# Mutating a minibinder against a DUF995 domain-containing protein

The target is a DUF995 domain-containing protein from Hyphomicrobiales.

Target sequence: MKFRLSVTALFFTCVPLSTTLSATLPEGATELSSQEVRSMYEGKSSDWKSVRIFFASDGSAKMVRKDKKAYGEGNWKVSGNKMCLTIETVQVASGKKQKVDDCYTWHKSGEKYFMRWSGDEAKADAYRDNEPSRLSKGDRVSKEFAGLKK

Starting binder: DEEEEEDKLIEKVLKKFKDKLTENELDIARLLMEELKEEIEEDPDLLEKYMNIEALKNYVYDFAYDSLVPPRGALKVVQEFLKALKQ

Here is the predicted structure of the unmutated complex.
């Protein structure tokens, strides 16, 4: 508790962003263009709960699991308002492989962006409205990826 | 120690699914159960809340999205874990 309390208090004050888990697409929302979707990802790294992914400008992608037990590589591509990710993951300890195929569909309304993950249930409130804040410029993945791959 | 017993329970549950799920799914299910265990320690009412399948789905699917794994396998594992915690 003592050391956790200190860390918990700091994280609470440093996370001002919305954590909405699901949202309904607002009336009048429009699809992003392919160029807008590409700009959302190209040259950036995600920082999700369990993985980081780098989306290289040549269409390649690299992924590491934050627990260091898996890594992956593959490709991302944009078609319409959709980004699709194909990654082959590798378990560090066993060498076992798994293919991941996921798509992320984007809409906008004003300055807000809405994204739907292909793994979600097909329901009206399956959109997420804070995903751009979880992408940032730069490669925060390739160094650790190379280390895990060895 | 009750915390050590719960950790042993997590591994016991995972063993039941060892040959049914990928290693990625099992790893993510473990992380999910560990996170949920800590949340229930802070708020014991969450155990009964997550015995409701729709509430549990929302929690698990959000976690799976952040982890690049199919959610249905992890859902089954976590559901088994919560049942075991309740007994």
């Amino acid at each position: 508790m003592k050391f956790r309390l200190s860390v918990t208090a700091l994280f609470f004050t440093c996370v001002p962003l919305s954590t909405t888990l699901s949202a309904t697409l607002p009336e009048g929302a429009t699809e992003l263009s392919s160029q807008e979707v590409r700009s959302m990802y190209e040259g950036k790294s995600s920082d999700w709960k369990s993985v980081r992914i780098f989306f290289a400008s040549d269409g390649s992608a690299k992924m590491v699991r934050k627990d260091k037990k898996a890594y992956g590589e593959g490709n991302w591509k944009v078609s319409g308002n959709k980004m699709c990710l194909t990654i082959e993951t590798v378990q560090v300890a066993s060498g076992k492989k798994q293919k991941v195929d996921d798509c992320y569909t984007w809409h906008k309304s004003g300055e807000k962006y809405f994204m739907r993950w292909s793994g979600d249930e097909a329901k009206a409130d399956a959109y997420r409205d804070n995903e751009p804040s979880r992408l940032s410029k730069g490669d925060r993945v390739s160094k650790e990826f190379a280390g895990l791959k060895k | 120690d009750e915390e050590e017993e719960e950790d042993k329970l997590i591994e016991k549950v995972l063993k039941k699914f060892k040959d049914k799920l990928t290693e990625n799914e099992l790893d993510i299910a473990r992380l999910l159960m560990e996170e949920l265990k800590e949340e229930i320690e802070e708020d014991p009412d969450l155990l009964e809340k997550y015995m409701n399948i729709e509430a549990l789905k929302n929690y698990v699917y959000d976690f799976a999205y952040d982890s690049l794994v199919p959610p249905r396998g992890a859902l089954k594992v976590v559901q088994e874990f919560l049942k075991a915690l309740k007994q």

All structures and effects here are computed, not measured, and come from comparing predicted interfaces.

## Step 1: E38Q + F63P

The binder's Glu38 (helix 2) forms a salt bridge with target Arg4, and its Phe63 (helix 4) rests against target Lys49. Predicted binding is sharply reduced, so the starting design remains the template, the best design so far. No reliable pose emerges. Proline may disrupt the helix, though the lost charge could also matter.

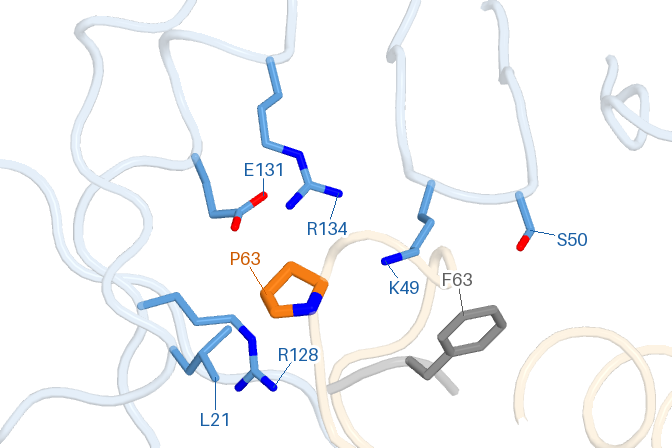
F63P overlaid on the template's pose near target Lys49 and Ser50, with the old side chain gray, the new one orange and target residues blue. In every panel, a dashed line is a polar contact in that particular model; some don't hold up in repeat predictions, and the text doesn't count them.

## Step 2: K57Q + V69G

Lys57 in helix 4 pairs with target Glu121, while the loop residue Val69 grazes target Trp117. Together the mutations greatly reduce predicted binding. Gln57 finds no stable partner and Gly69 still grazes Trp117. Binder Asn58 gains target Leu21, but Thr22 and Glu23 lose contacts with target Gln98 and Gln91, respectively. The missing salt bridge or a floppier loop could be responsible.

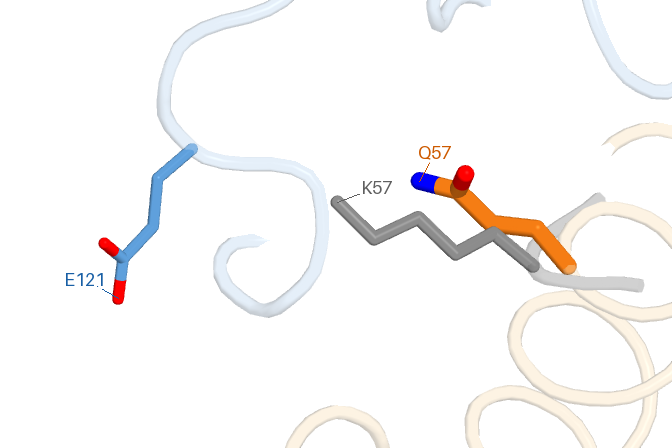
K57Q beside target Glu121.

## Step 3: E23R

Glu23 in helix 2 lies against target Gln91 and Lys96, forming a salt bridge with the latter and a hydrogen bond with Ser94. With arginine, predicted binding is much reduced and the binder's placement is uncertain. A bulky cation probably suits these partners poorly.

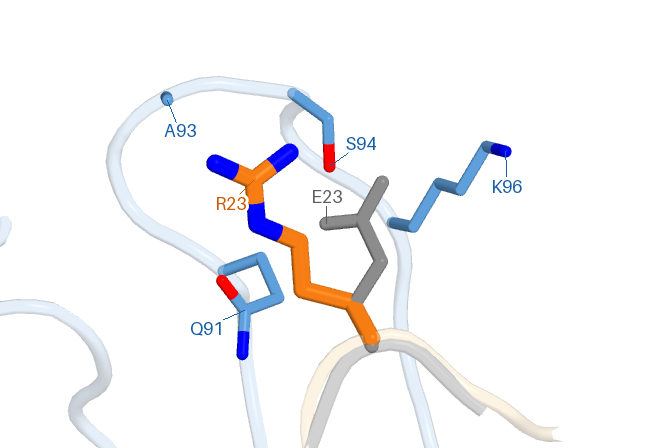
E23R overlaid on the template's pose near target Gln91, Ser94 and Lys96.

## Step 4: V69D

Val69 has only its light contact with target Trp117. Aspartate strongly reduces predicted binding, leaving no dependable pose. That small contact hardly explains the loss; valine may help shape the binder's loop.

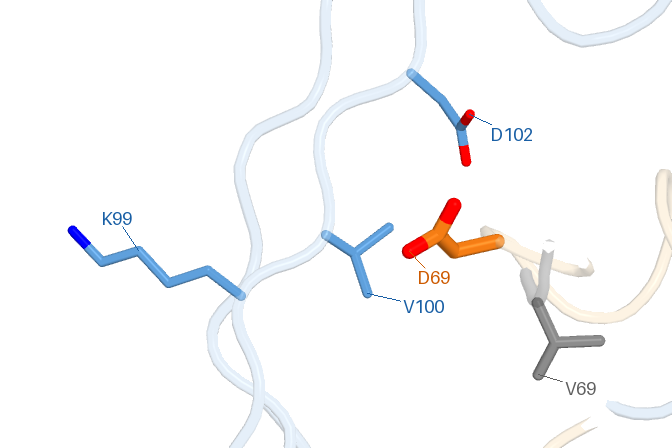
V69D with target Lys99, Val100 and Asp102.

## Step 5: E35W

Glu35 in helix 2 forms a salt bridge with target Lys49. Predicted binding is reduced. Trp35 holds no lasting contact, so the mutation seems to give up a charge pair for little return. Binder Tyr65 gains target Trp48, but Glu23 loses target Lys96 and Asp27 stops packing against target Arg65.

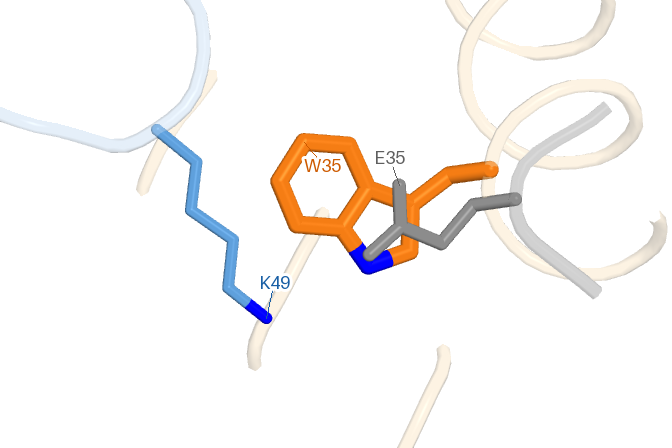
E35W beside target Lys49.

## Step 6: I28M + L68I

Ile28 in helix 2 brushes target Ser50 and Arg65, and the loop residue Leu68 sits on target Val51, Ile53 and Val100. The pair leaves predicted binding heavily reduced, with no trustworthy pose. Isoleucine's branching may fit that hydrophobic patch badly, but neither mutation is tested alone.

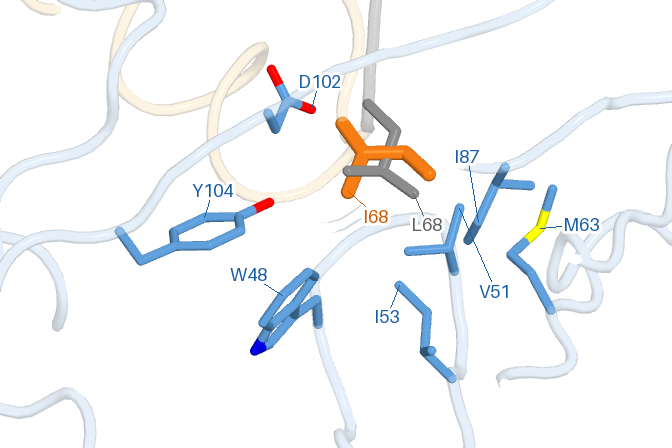
L68I with target Trp48, Val51 and Ile53.

## Step 7: K49Q

The binder's own Lys49, in helix 3, has no persistent target contact. Predicted binding is improved, and this variant becomes the template. Gln49 only skims target Leu17, too little to explain the gain. Removing a positive charge may help against a partner rich in lysine and arginine.

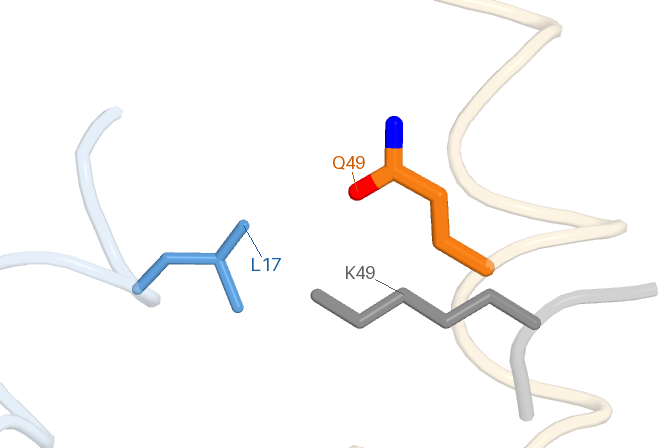
K49Q near target Leu17.

## Step 8: L31F

Leu31 in helix 2 lightly touches target Ser50 and Asp67. Phenylalanine greatly reduces predicted binding, and the template stays. The complex has no reliable arrangement; perhaps this position depends on leucine's particular shape.

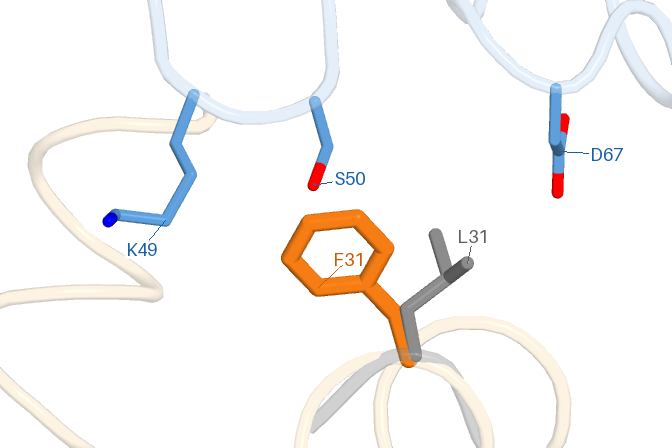
L31F overlaid on the template's pose near target Lys49, Ser50 and Asp67.

## Step 9: E23K + L31I

Glu23 engages target Gln91, Ser94 and Lys96, while Leu31 skims target Ser50 and Asp67. Again predicted binding is far reduced, and the pose is unresolved. Lysine repeats the charge reversal of step 3, though β-branched isoleucine could also unsettle the helix.

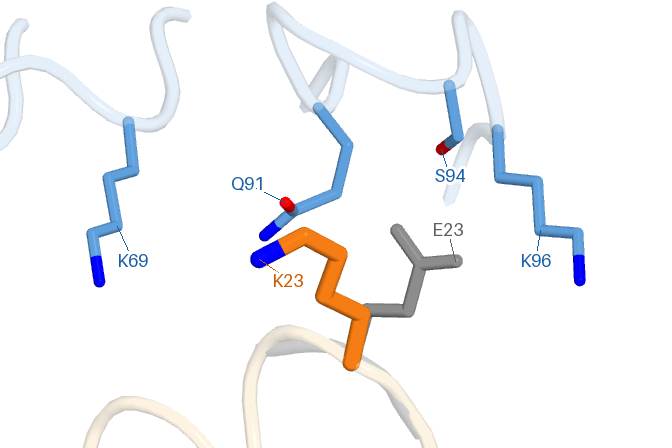
E23K overlaid on the template's pose near target Gln91, Ser94 and Lys96.

## Step 10: V69Y

Val69, at the edge of target Trp117, becomes aromatic. Predicted binding is severely reduced, with no credible pose. Since aspartate also fares badly, the loop may need a compact hydrophobic residue here.

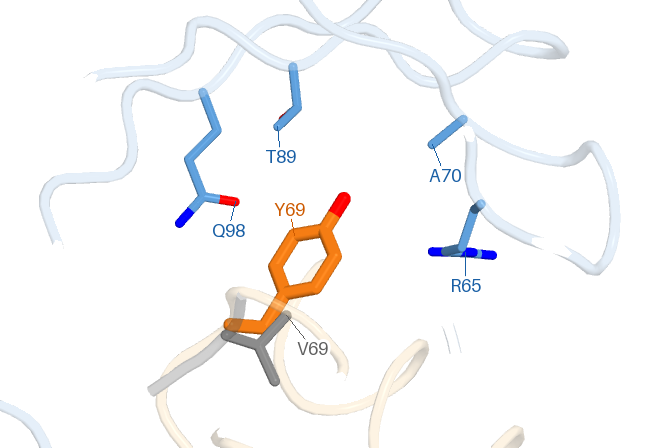
V69Y with target Arg65, Ala70, Thr89 and Gln98.

## Step 11: E23T + N24S

Glu23 contacts target Gln91, Ser94 and Lys96, and its helix neighbor Asn24 hydrogen-bonds to target Arg65, Thr89, Gln91 and Gln98. The result is sharply reduced predicted binding and an uncertain placement. The shorter side chains may not span this polar network, although their effects cannot be separated.

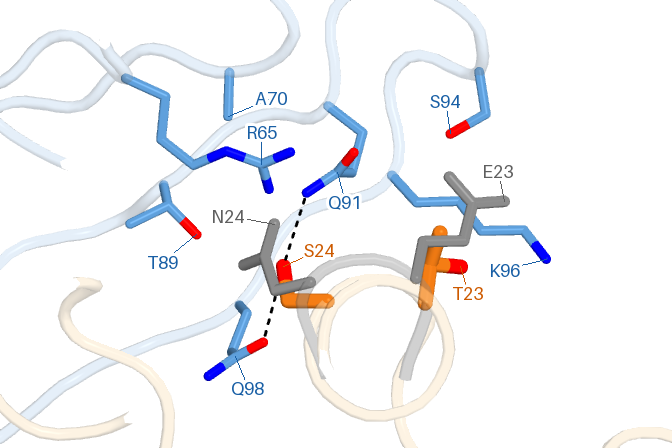
E23T + N24S with target Arg65, Gln91, Ser94 and Gln98.

## Step 12: I28W + Y50W

Ile28 grazes target Ser50 and Arg65, and Tyr50 in helix 3 grazes target Leu17. With both replaced, predicted binding is greatly reduced. No dependable pose is found, and either large ring might crowd the interface or the binder's fold.

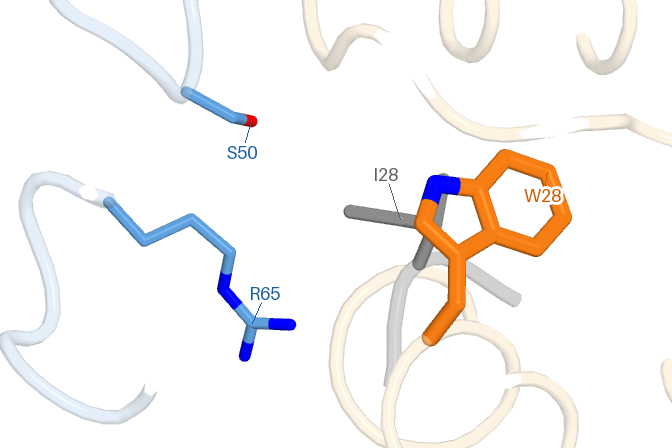
I28W near target Ser50 and Arg65.

## Step 13: D66E

Asp66 in helix 4 nestles against target Trp48 and Lys49, hydrogen-bonds to the backbone of Lys49 and Ser50, and forms a salt bridge with Arg134. Glutamate improves predicted binding and joins K49Q in the template.

Glu66 keeps those interactions and adds a backbone-to-backbone hydrogen bond with target Lys49. Its extra methylene may let the main chain settle while the carboxylate still reaches Arg134. Binder Glu25 gains a hydrogen bond to target Gln98, whereas Glu23 loses its salt bridge to Lys96 and Asn24 its bonds to Thr89 and Gln91.

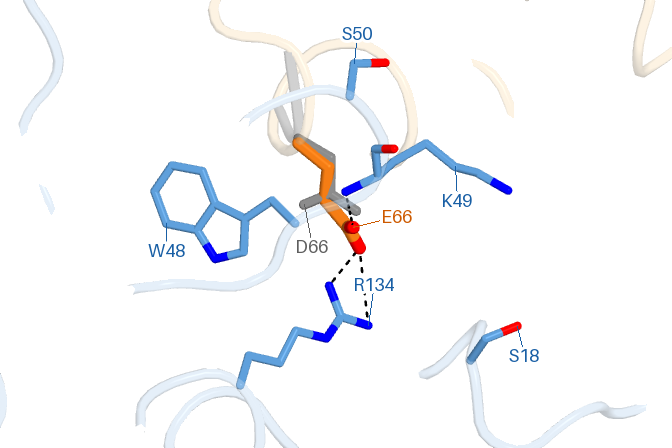
D66E with target Trp48, Lys49, Ser50 and Arg134.

## Step 14: E23S

Glu23 now leans on target Gln91 and hydrogen-bonds to Ser94. Predicted binding is much reduced, so glutamate stays. Ser23 keeps Gln91 but misses Ser94, suggesting that reach matters as well as charge. Binder Asn24 regains target Gln91, while Glu25 loses Gln98 and Ile28 loses packing against Arg65.

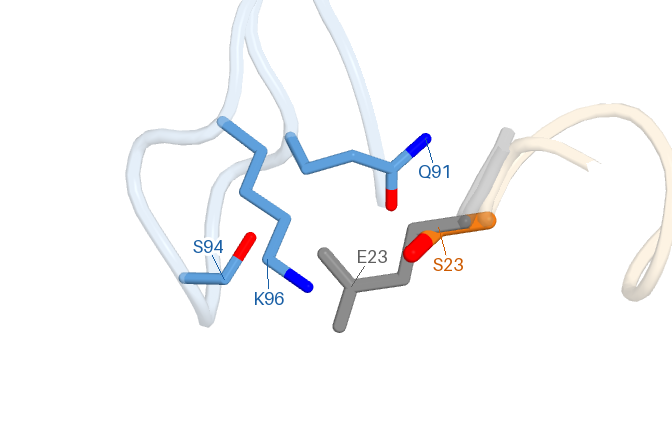
E23S with target Gln91, Ser94 and Lys96.

## Step 15: E23N + D27E

Glu23 touches target Gln91 and Ser94, and Asp27, a helical turn away, packs and forms a salt bridge with target Arg65. This combination strongly reduces predicted binding and yields no reliable pose. Losing Glu23 may suffice, as in steps 3 and 14, so the effect of D27E remains unknown.

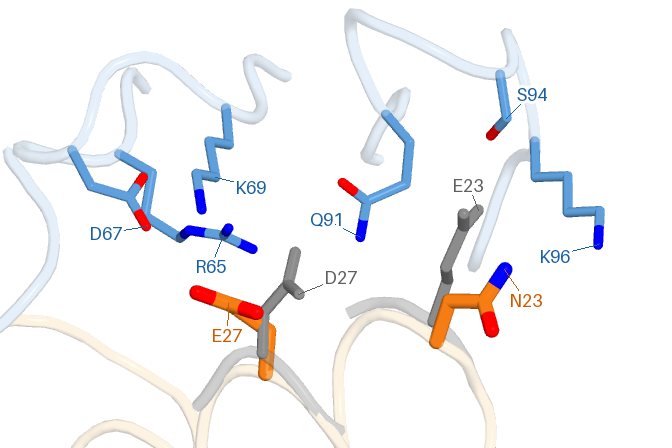
E23N + D27E overlaid on the template's pose near target Arg65, Gln91 and Ser94.

## Step 16: N58R + Y65M

In helix 4, Asn58 brushes target Ser22 and Lys123. Tyr65 lies against target Trp48, Tyr104, Met115, Trp117, Arg128 and Glu131, also hydrogen-bonding to the last. Predicted binding is improved, and both mutations enter the template.

Arg58 packs against target Leu21, despite the like charge of nearby Arg128. Met65 retains Tyr104, Met115, Trp117 and Arg128 but gives up Trp48 and Glu131, and binder Glu25 loses its bond to target Gln98. Flexible methionine may fit this largely hydrophobic site better, or arginine's new contact may supply the gain.

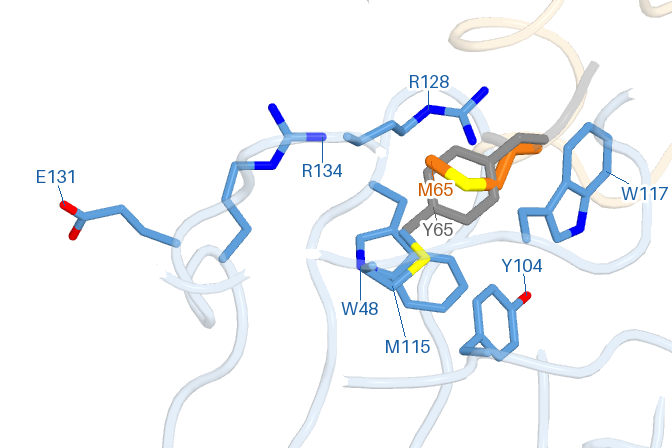
Y65M with target Tyr104, Met115, Trp117 and Arg128.

## The resulting design

The best design carries K49Q + N58R + Y65M + D66E. Its predicted binding is greatly improved over the start, and its interface is modelled with confidence.

Final binder: DEEEEEDKLIEKVLKKFKDKLTENELDIARLLMEELKEEIEEDPDLLEQYMNIEALKRYVYDFAMESLVPPRGALKVVQEFLKALKQ

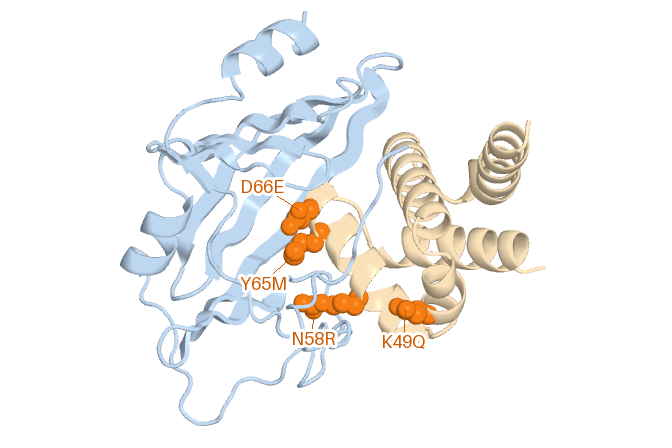
The final complex, with the target pale blue, the binder pale orange and the mutated side chains as orange spheres.

## What the predictions favor

The favored binder covers the target's strands with hydrophobic side chains: Met65 on target Tyr104, Met115 and Trp117, Leu68 on Val51, Ile53 and Val100, and Pro71 on Trp117. Met65 is supported only together with Arg58.

Around this patch, acidic binder residues meet target cations: Glu66 with Arg134, Glu35 with Lys49, Asp27 with Arg65 and Asp62 with Arg128. Position 66 prefers glutamate to aspartate. Glu23 appears to supply the length and hydrogen-bond acceptor needed at target Gln91 and Ser94, and binder position 49 does better with glutamine than lysine.

The predictions argue against shortening Glu23 or reversing its charge, trading Glu35 for tryptophan, and putting an aromatic at 31 or aspartate or tyrosine at 69. Even residues that hardly contact the target can be costly to replace.